User: Which surface of the target does this nanobody cover? The target is a DUF4262 domain-containing protein from Micrococcaceae.

Target: MCNGITREQINAKTNRHIQEYGRSIVYVEADATSGSYGYTVGLSKVGHPEFLVRGMGPEDTMQMLNGFSESVLSRGEKFGQGHTANWKDGSLLFFSTVSGRLHLLIPAAYSRYAQRTRLLEISFVGEDVPYSVLAARKN

Starting nanobody: QLQLVESGGGLVQAGGSLRLSCTASGSVLSMGWFRQGPGKEREFVAYINFDNGRKYYADSVKGRFTISRDNAKNTLYLQMNSLKSEDTAVYYCAAHSYTLFSEVVWGKGTRVTVSS

The two are predicted to dock like this:
């Protein structure tokens, strides 16, 4: 628990956002062993992986995750391993599948969708990952 | 919807040069070139960020290929020099439009064959 918000209150807020907007966004503060990150809850309901991004701070995390969530939910776009997109400043983004320990990394999503839960991490090419990763997608 | 049309592919002897062009039907944030050789996965070739003008190249083409653009014509170029047989591939133009948070849009591709 952080800042006086209980797990039950977080769950209720998350459920309300999923009901109203088709997803909710969870921001996880940094701790002694891990940096901060954010992830989506709700995209699993429409058969799409959840998104995760690390190290951007709350405002940019919300903007990125909401933007890609709307692409999926409103425009019907589908993202997967090896896909790319741009951040608002023209920086190239790369999507990679995250495997293992989803119950620890994105517990709010895993608790709702269990084995249906899949996860894509969004990374900045040139900062987080090298340009060589851009090779893996068929037309 | 954004459309991309590539041109400039063809047959060329090893050591030769070709210039590929790609015209976008609307404004874009970035454009790049990818290629897929026979029986291979698609791979990155070159990319230009239109916001800041920075250019990026795969190691295999550095010093031989040059990416550039013509802002007035919404056109991307790939100048390919010192071509090798391993450069044989279908070359695809890729772009990200000003519709943020969208996946890359692909052209239909243009074939480059480098004969020895």
């Amino acid at each position: 628990m952080c800042n006086g918000i209980t797990r039950e209150q977080i769950n209720a807020k998350t459920n309300r956002h999923i009901q109203e907007y088709g997803r909710s966004i969870v921001y996880v503060e940094a701790d002694a062993t891990s940096g901060s990150y954010g992830y989506t809850v709700g995209l699993s309901k429409v058969g799409h992986p959840e998104f995760l991004v690390r190290g951007m701070g709350p405002e940019d995390t919300m903007q990125m995750l909401n933007g890609f969530s709307e692409s999926v939910l409103s425009r019907g776009e589908k993202f997967g391993q090896g896909h790319t997109a741009n951040w608002k400043d023209g920086s190239l983004l790369f999507f990679s599948t995250v495997s293992g320990r989803l119950h620890l990394l994105i517990p709010a999503a895993y608790s709702r969708y269990a084995q249906r839960t899949r996860l894509l991490e969004i990374s900045f090419v040139g900062e987080d990952v090298p340009y060589s990763v851009l090779a893996a997608r068929k037309n | 919807q954004l459309q991309l049309v590539e041109s400039g592919g063809g047959l060329v002897q090893a050591g030769g040069s070709l210039r590929l062009s790609c015209t976008a039907s609307g404004s874009v944030l970035s454009m790049g070139w990818f290629r897929q050789g026979p029986g291979k996965e698609r791979e990155f070739v070159a990319y230009i960020n239109f916001d800041n003008g920075r250019k990026y190249y795969a190691d295999s083409v550095k010093g031989r290929f040059t990416i550039s653009r013509d802002n007035a014509k919404n056109t991307l170029y790939l100048q390919m020099n010192s071509l090798k047989s391993e450069d044989t591939a279908v070359y695809y133009c890729a772009a990200h439009s000003y519709t943020l948070f969208s996946e890359v849009v692909w052209g239909k591709g243009t074939r480059v064959t480098v004969s020895s």

Advisor: It covers a patch of strands, a neighboring helix and nearby loops. Both the structures and the binding outcomes are computed predictions, not measurements. Numbering is sequential along each chain, without an antibody scheme. Each round mutates the nanobody and is compared with the baseline, the best design so far.

User: What does V104Q do?

Advisor: V104 makes a backbone-to-backbone hydrogen bond with target T84. The mutation is a predicted gain and enters the baseline. Glutamine packs against target H83 and T84 and bonds to the T84 backbone, so its longer, polar side chain probably makes fuller use of this strand.

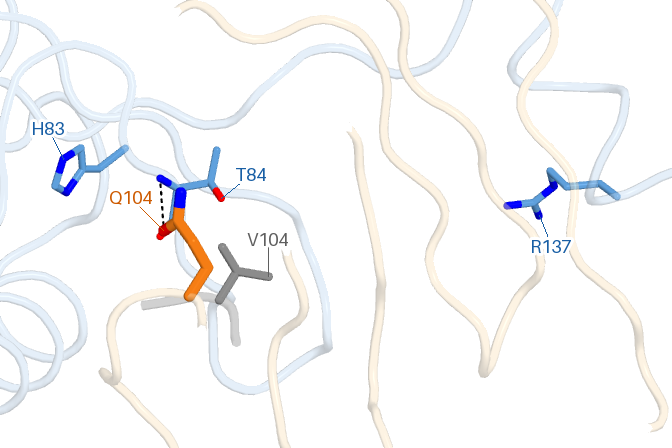
V104Q beside target H83, T84 and R137, with the old side chain gray, the new one orange and target residues blue. The close-ups each come from a single predicted structure, whose polar contacts are dashed; a bond that most other predictions lack is treated as absent in the text.

User: And K55R?

Advisor: K55 pairs its backbone with that of target D128. Predicted binding is essentially unchanged, so lysine stays. Arginine only grazes target E127, suggesting that neither side chain contributes much.

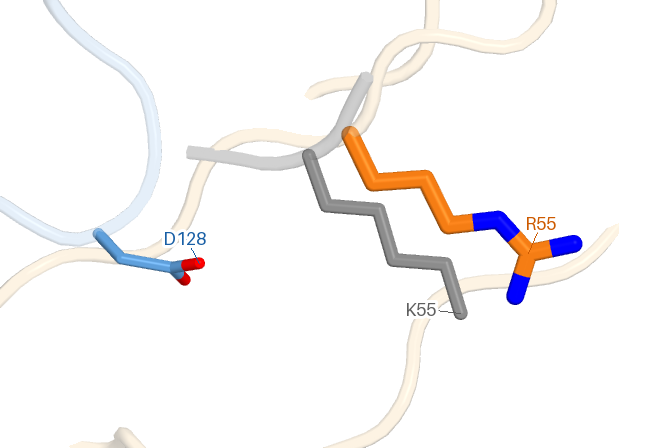
K55R beside target D128.

User: How does S30E fare?

Advisor: S30 hydrogen-bonds to target N86. Glutamate brings a large predicted loss, with no reliable placement of the nanobody. A longer, charged side chain may not fit where the small hydroxyl sits.

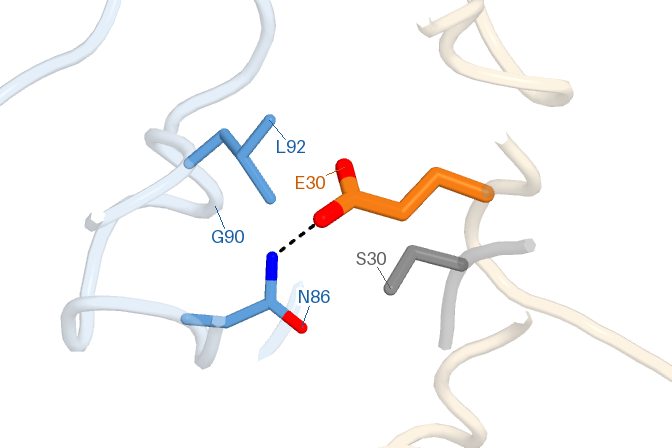
S30E with target N86, G90 and L92.

User: What about R54H?

Advisor: R54 forms a salt bridge with target E127, though it also lies near the positive target R137. Histidine scores below the baseline. It makes no lasting contact and the nanobody shifts, plausibly because this shorter, mostly neutral residue cannot maintain the charge pair.

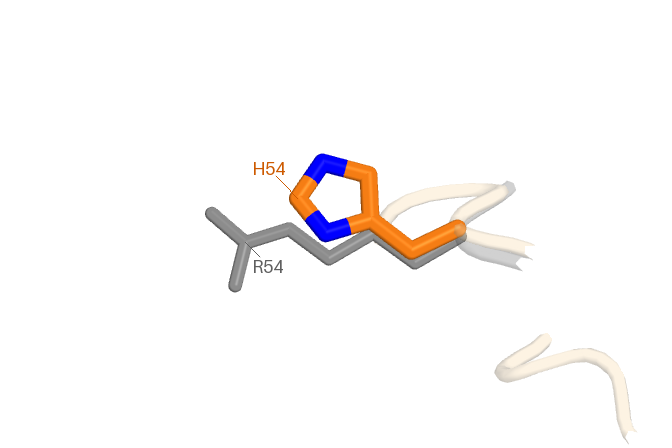
R54H, with the old binder laid onto the new pose.

User: What happens with H96Y?

Advisor: H96 hydrogen-bonds to target T84 and rests against A85. Tyrosine is predicted to diminish binding sharply. The modeled complex is too uncertain to show contacts, but the larger ring may crowd the strand.

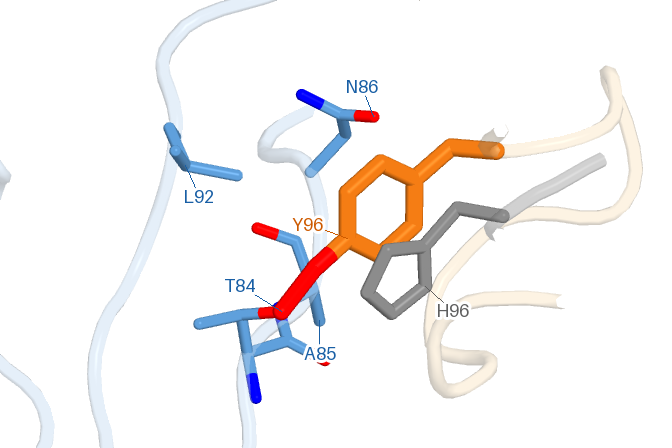
H96Y with target T84, A85, N86 and L92.

User: And S102Y?

Advisor: S102 lightly brushes several target residues, including R75, E77 and F79. Predicted binding is greatly reduced, and no dependable pose emerges. The space may be too tight for a rigid aromatic ring.

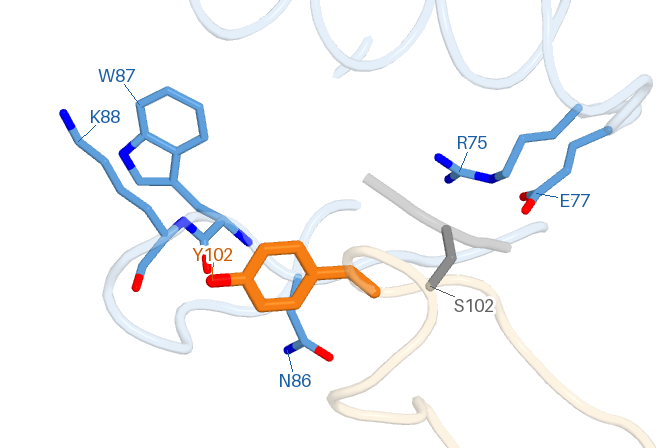
S102Y laid onto the earlier pose, near target R75, E77 and W87.

User: What does reversing a charge with E103R do?

Advisor: E103 lies against target F79 and bonds through its backbone to target E77. Arginine is predicted to boost binding and joins Q104 in the baseline. It packs against target F79 and H83 and bonds to the backbone of K78, while binder Q104 gains a backbone pairing with target T84. These contacts probably help, as may removing a negative charge near target E77.

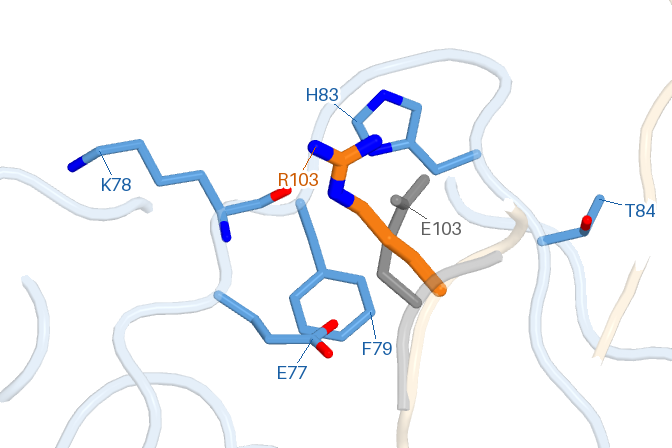
E103R with target E77, K78, F79 and H83.

User: How about L100H+F101N+R103E?

Advisor: L100 touches target K88, F101 nestles against target G67, F68 and W87, and R103 contacts target K78, F79 and H83. The combination scores far below the baseline and cannot be placed reliably. Losing hydrophobic packing and restoring the negative charge could both matter, but this round cannot separate them.

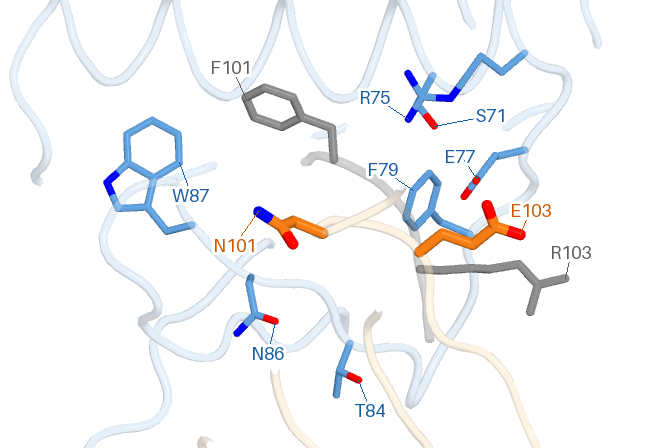
F101N+R103E laid onto the earlier pose, near target S71, R75, E77, F79 and W87.

User: And S30D+L100V+R103E?

Advisor: S30 bonds to target N86, L100 meets target R75 and K88, and R103 lies against target F79 and H83. The result is a large predicted loss, with no trustworthy pose. The two acidic side chains may be poorly accommodated, although the shorter valine could also contribute.

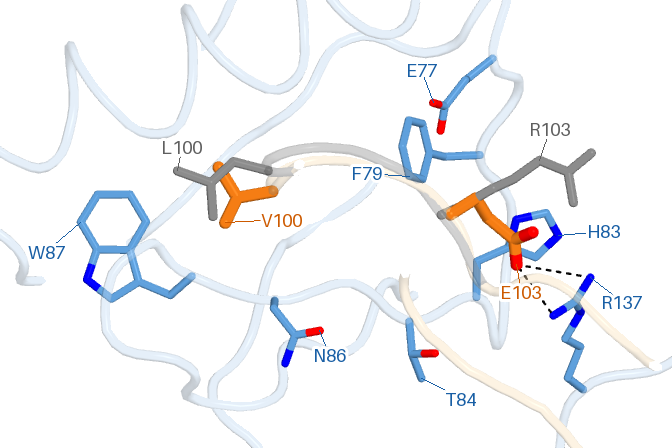
R103E+L100V with target E77, F79, H83 and W87.

User: What comes of L29S+Y56T+S97R?

Advisor: L29 rests on target N86, Y56 lies along target V125, G126 and E127, and S97 has no consistent partner. Predicted binding is improved, and all three mutations carry forward. The nanobody shifts, with S29 hydrogen-bonding to target N86, R97 forming a salt bridge with target E77, and T56 only skimming the surface. The new polar contacts may outweigh the lost tyrosine packing, but no single mutation can take the credit.

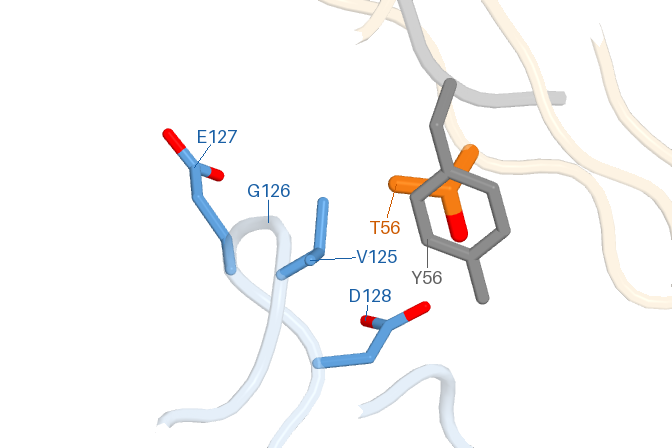
Y56T with target V125, G126, E127 and D128.

User: What does Q104S do?

Advisor: Q104 packs against target H83 and bonds to the T84 backbone. Serine is predicted to be harmful. It keeps those bonds and adds another to target T84, but no longer reaches H83, which suggests that glutamine's length matters.

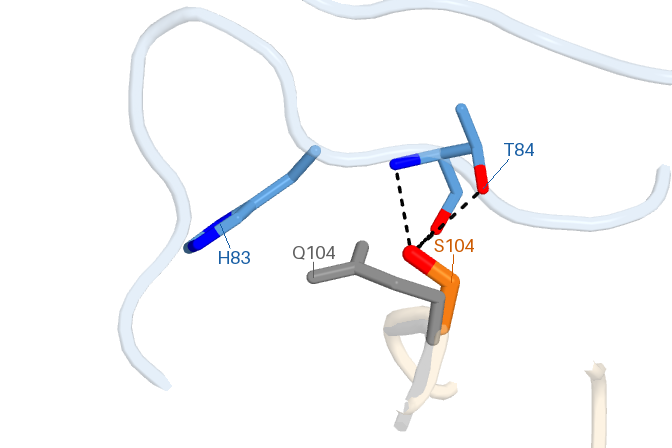
Q104S beside target H83 and T84.

User: And H96P?

Advisor: H96 lies across target T84, A85 and N86, hydrogen-bonding to the first two. Proline scores far below the baseline. It makes only glancing contact with target N86, the nanobody moves, and binder S29 and R97 lose their bonds to the target. Proline cannot donate hydrogen bonds and may also distort the loop.

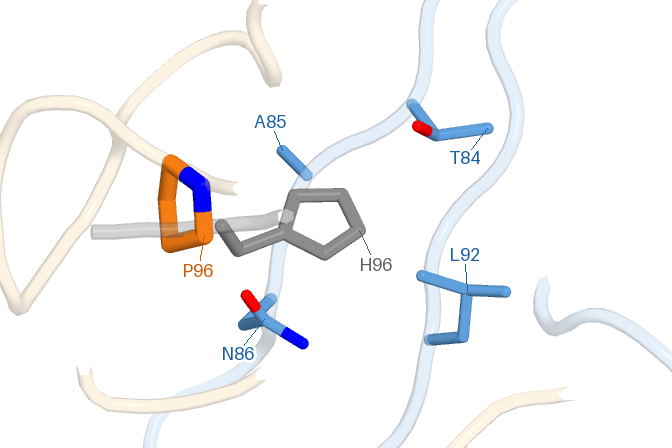
H96P with target T84, A85, N86 and L92.

User: How does S102L compare?

Advisor: S102 sits loosely near target R75, E77 and F79. Leucine is predicted to be harmless but no better, so serine stays. It packs against target R75 and E77, while binder F101 loses its bond to the former and binder R103 its salt bridge to the latter. These changes may cancel out, with leucine apparently fitting where the larger tyrosine does not.

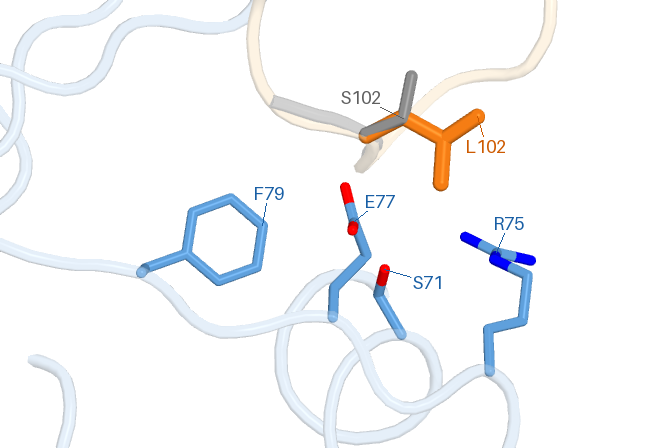
S102L with target S71, R75, E77 and F79.

User: What about R103E alone?

Advisor: In this baseline, R103 forms a salt bridge with target E77 and also contacts K78, F79 and H83. The reversal is a large predicted loss. Glutamate still meets target K78 and F79, but loses H83 and puts a negative charge beside E77. Repulsion is a likely cause, since the S102L variant loses the same salt bridge with no net predicted cost.

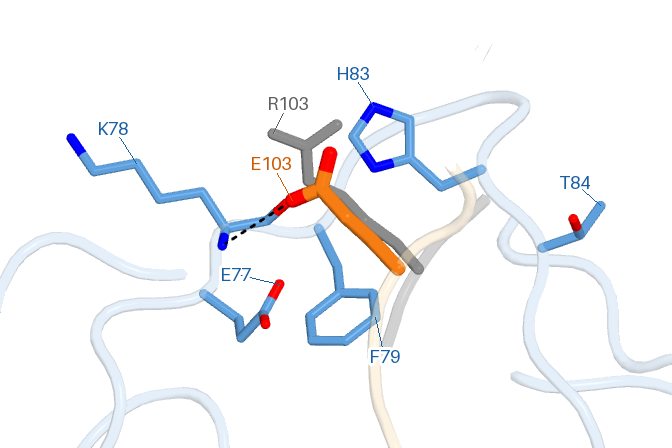
R103E with target E77, K78, F79 and H83.

User: And Y47T+L100Y+R103G?

Advisor: Y47 bonds to target N86 and the G90 backbone and leans on L92. L100 touches target K88, and R103 pairs with target E77. Together the mutations are predicted to diminish binding severely, leaving the pose uncertain. Threonine and glycine probably cannot reach the old partners, but the individual effects remain unresolved.

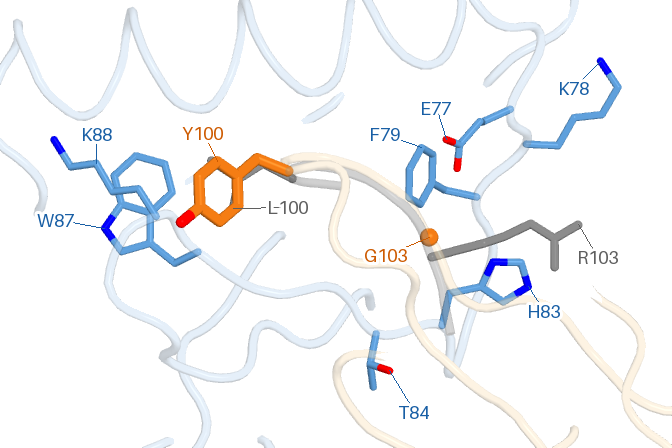
R103G+L100Y with target E77, F79, H83 and K88.

User: What happens with F101I?

Advisor: F101 packs against target G67, F68 and W87, while its backbone bonds to target S71 and R75. Predicted binding is sharply reduced. Isoleucine settles against target F79 instead, and in the shifted pose binder S30 loses its bond to target N86. The site seems to suit a flat aromatic ring better than a branched hydrophobic side chain.

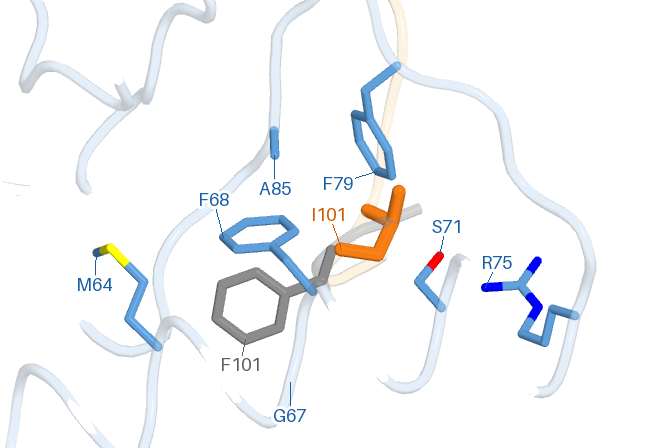
F101I with target G67, F68, S71, R75 and F79.

User: How does Q104F fare?

Advisor: Q104 contacts target H83 and the backbone of T84. Phenylalanine scores far below the baseline. It rests on target T84 without the hydrogen bonds or the H83 contact, and the nanobody shifts. A bulky, nonpolar ring seems poorly suited to this exposed backbone.

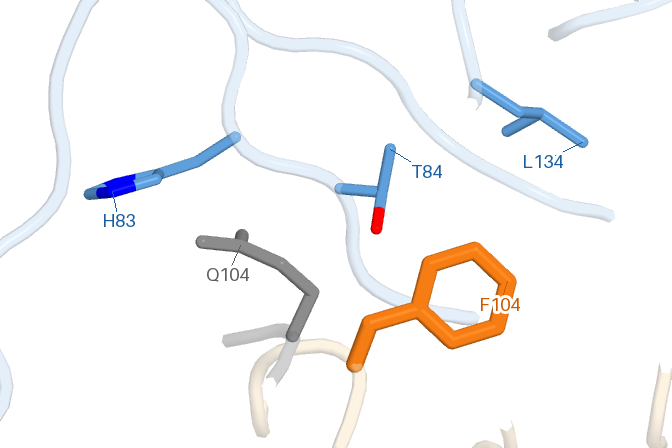
Q104F with target H83, T84 and L134.

User: Which design ranks highest overall?

Advisor: The one carrying L29S+Y56T+S97R+E103R+V104Q. Its predicted binding is far better than the starting nanobody's, and its interface is modeled with confidence.

Final nanobody: QLQLVESGGGLVQAGGSLRLSCTASGSVSSMGWFRQGPGKEREFVAYINFDNGRKTYADSVKGRFTISRDNAKNTLYLQMNSLKSEDTAVYYCAAHRYTLFSRQVWGKGTRVTVSS

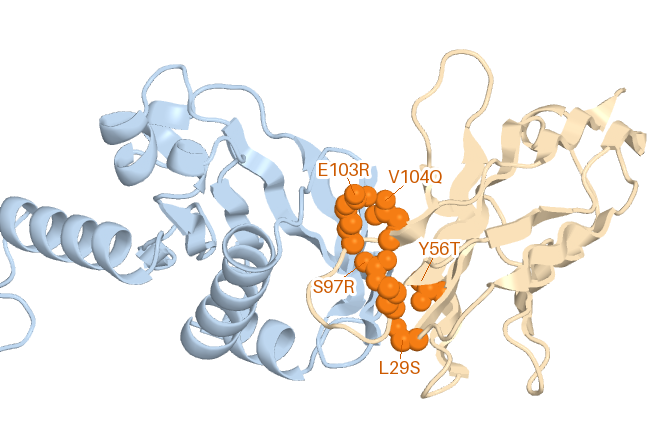
The whole final complex, with the target pale blue, the binder pale orange and side chains that differ from the start as orange spheres.

User: What does this target want from a binder?

Advisor: The predictions favor an aromatic anchor beside a row of hydrogen bonds. Binder F101 supplies the anchor against target G67, F68 and W87. Binder H96 and the long, polar Q104 follow the target strand from H83 to N86, while the hydroxyls of binder S29, S30 and Y47 converge on target N86. Positive side chains appear to suit the acidic loops, with binder R97 and R103 at target E77 and binder R54 near target E127 and D128. Support for binder S29 and R97 comes only from a combined change.

On the binder, the predictions argue against glutamate at 30 or 103, tyrosine or proline at 96, isoleucine at 101, shorter side chains at 54 or 104, and bulky rings at 102 or 104.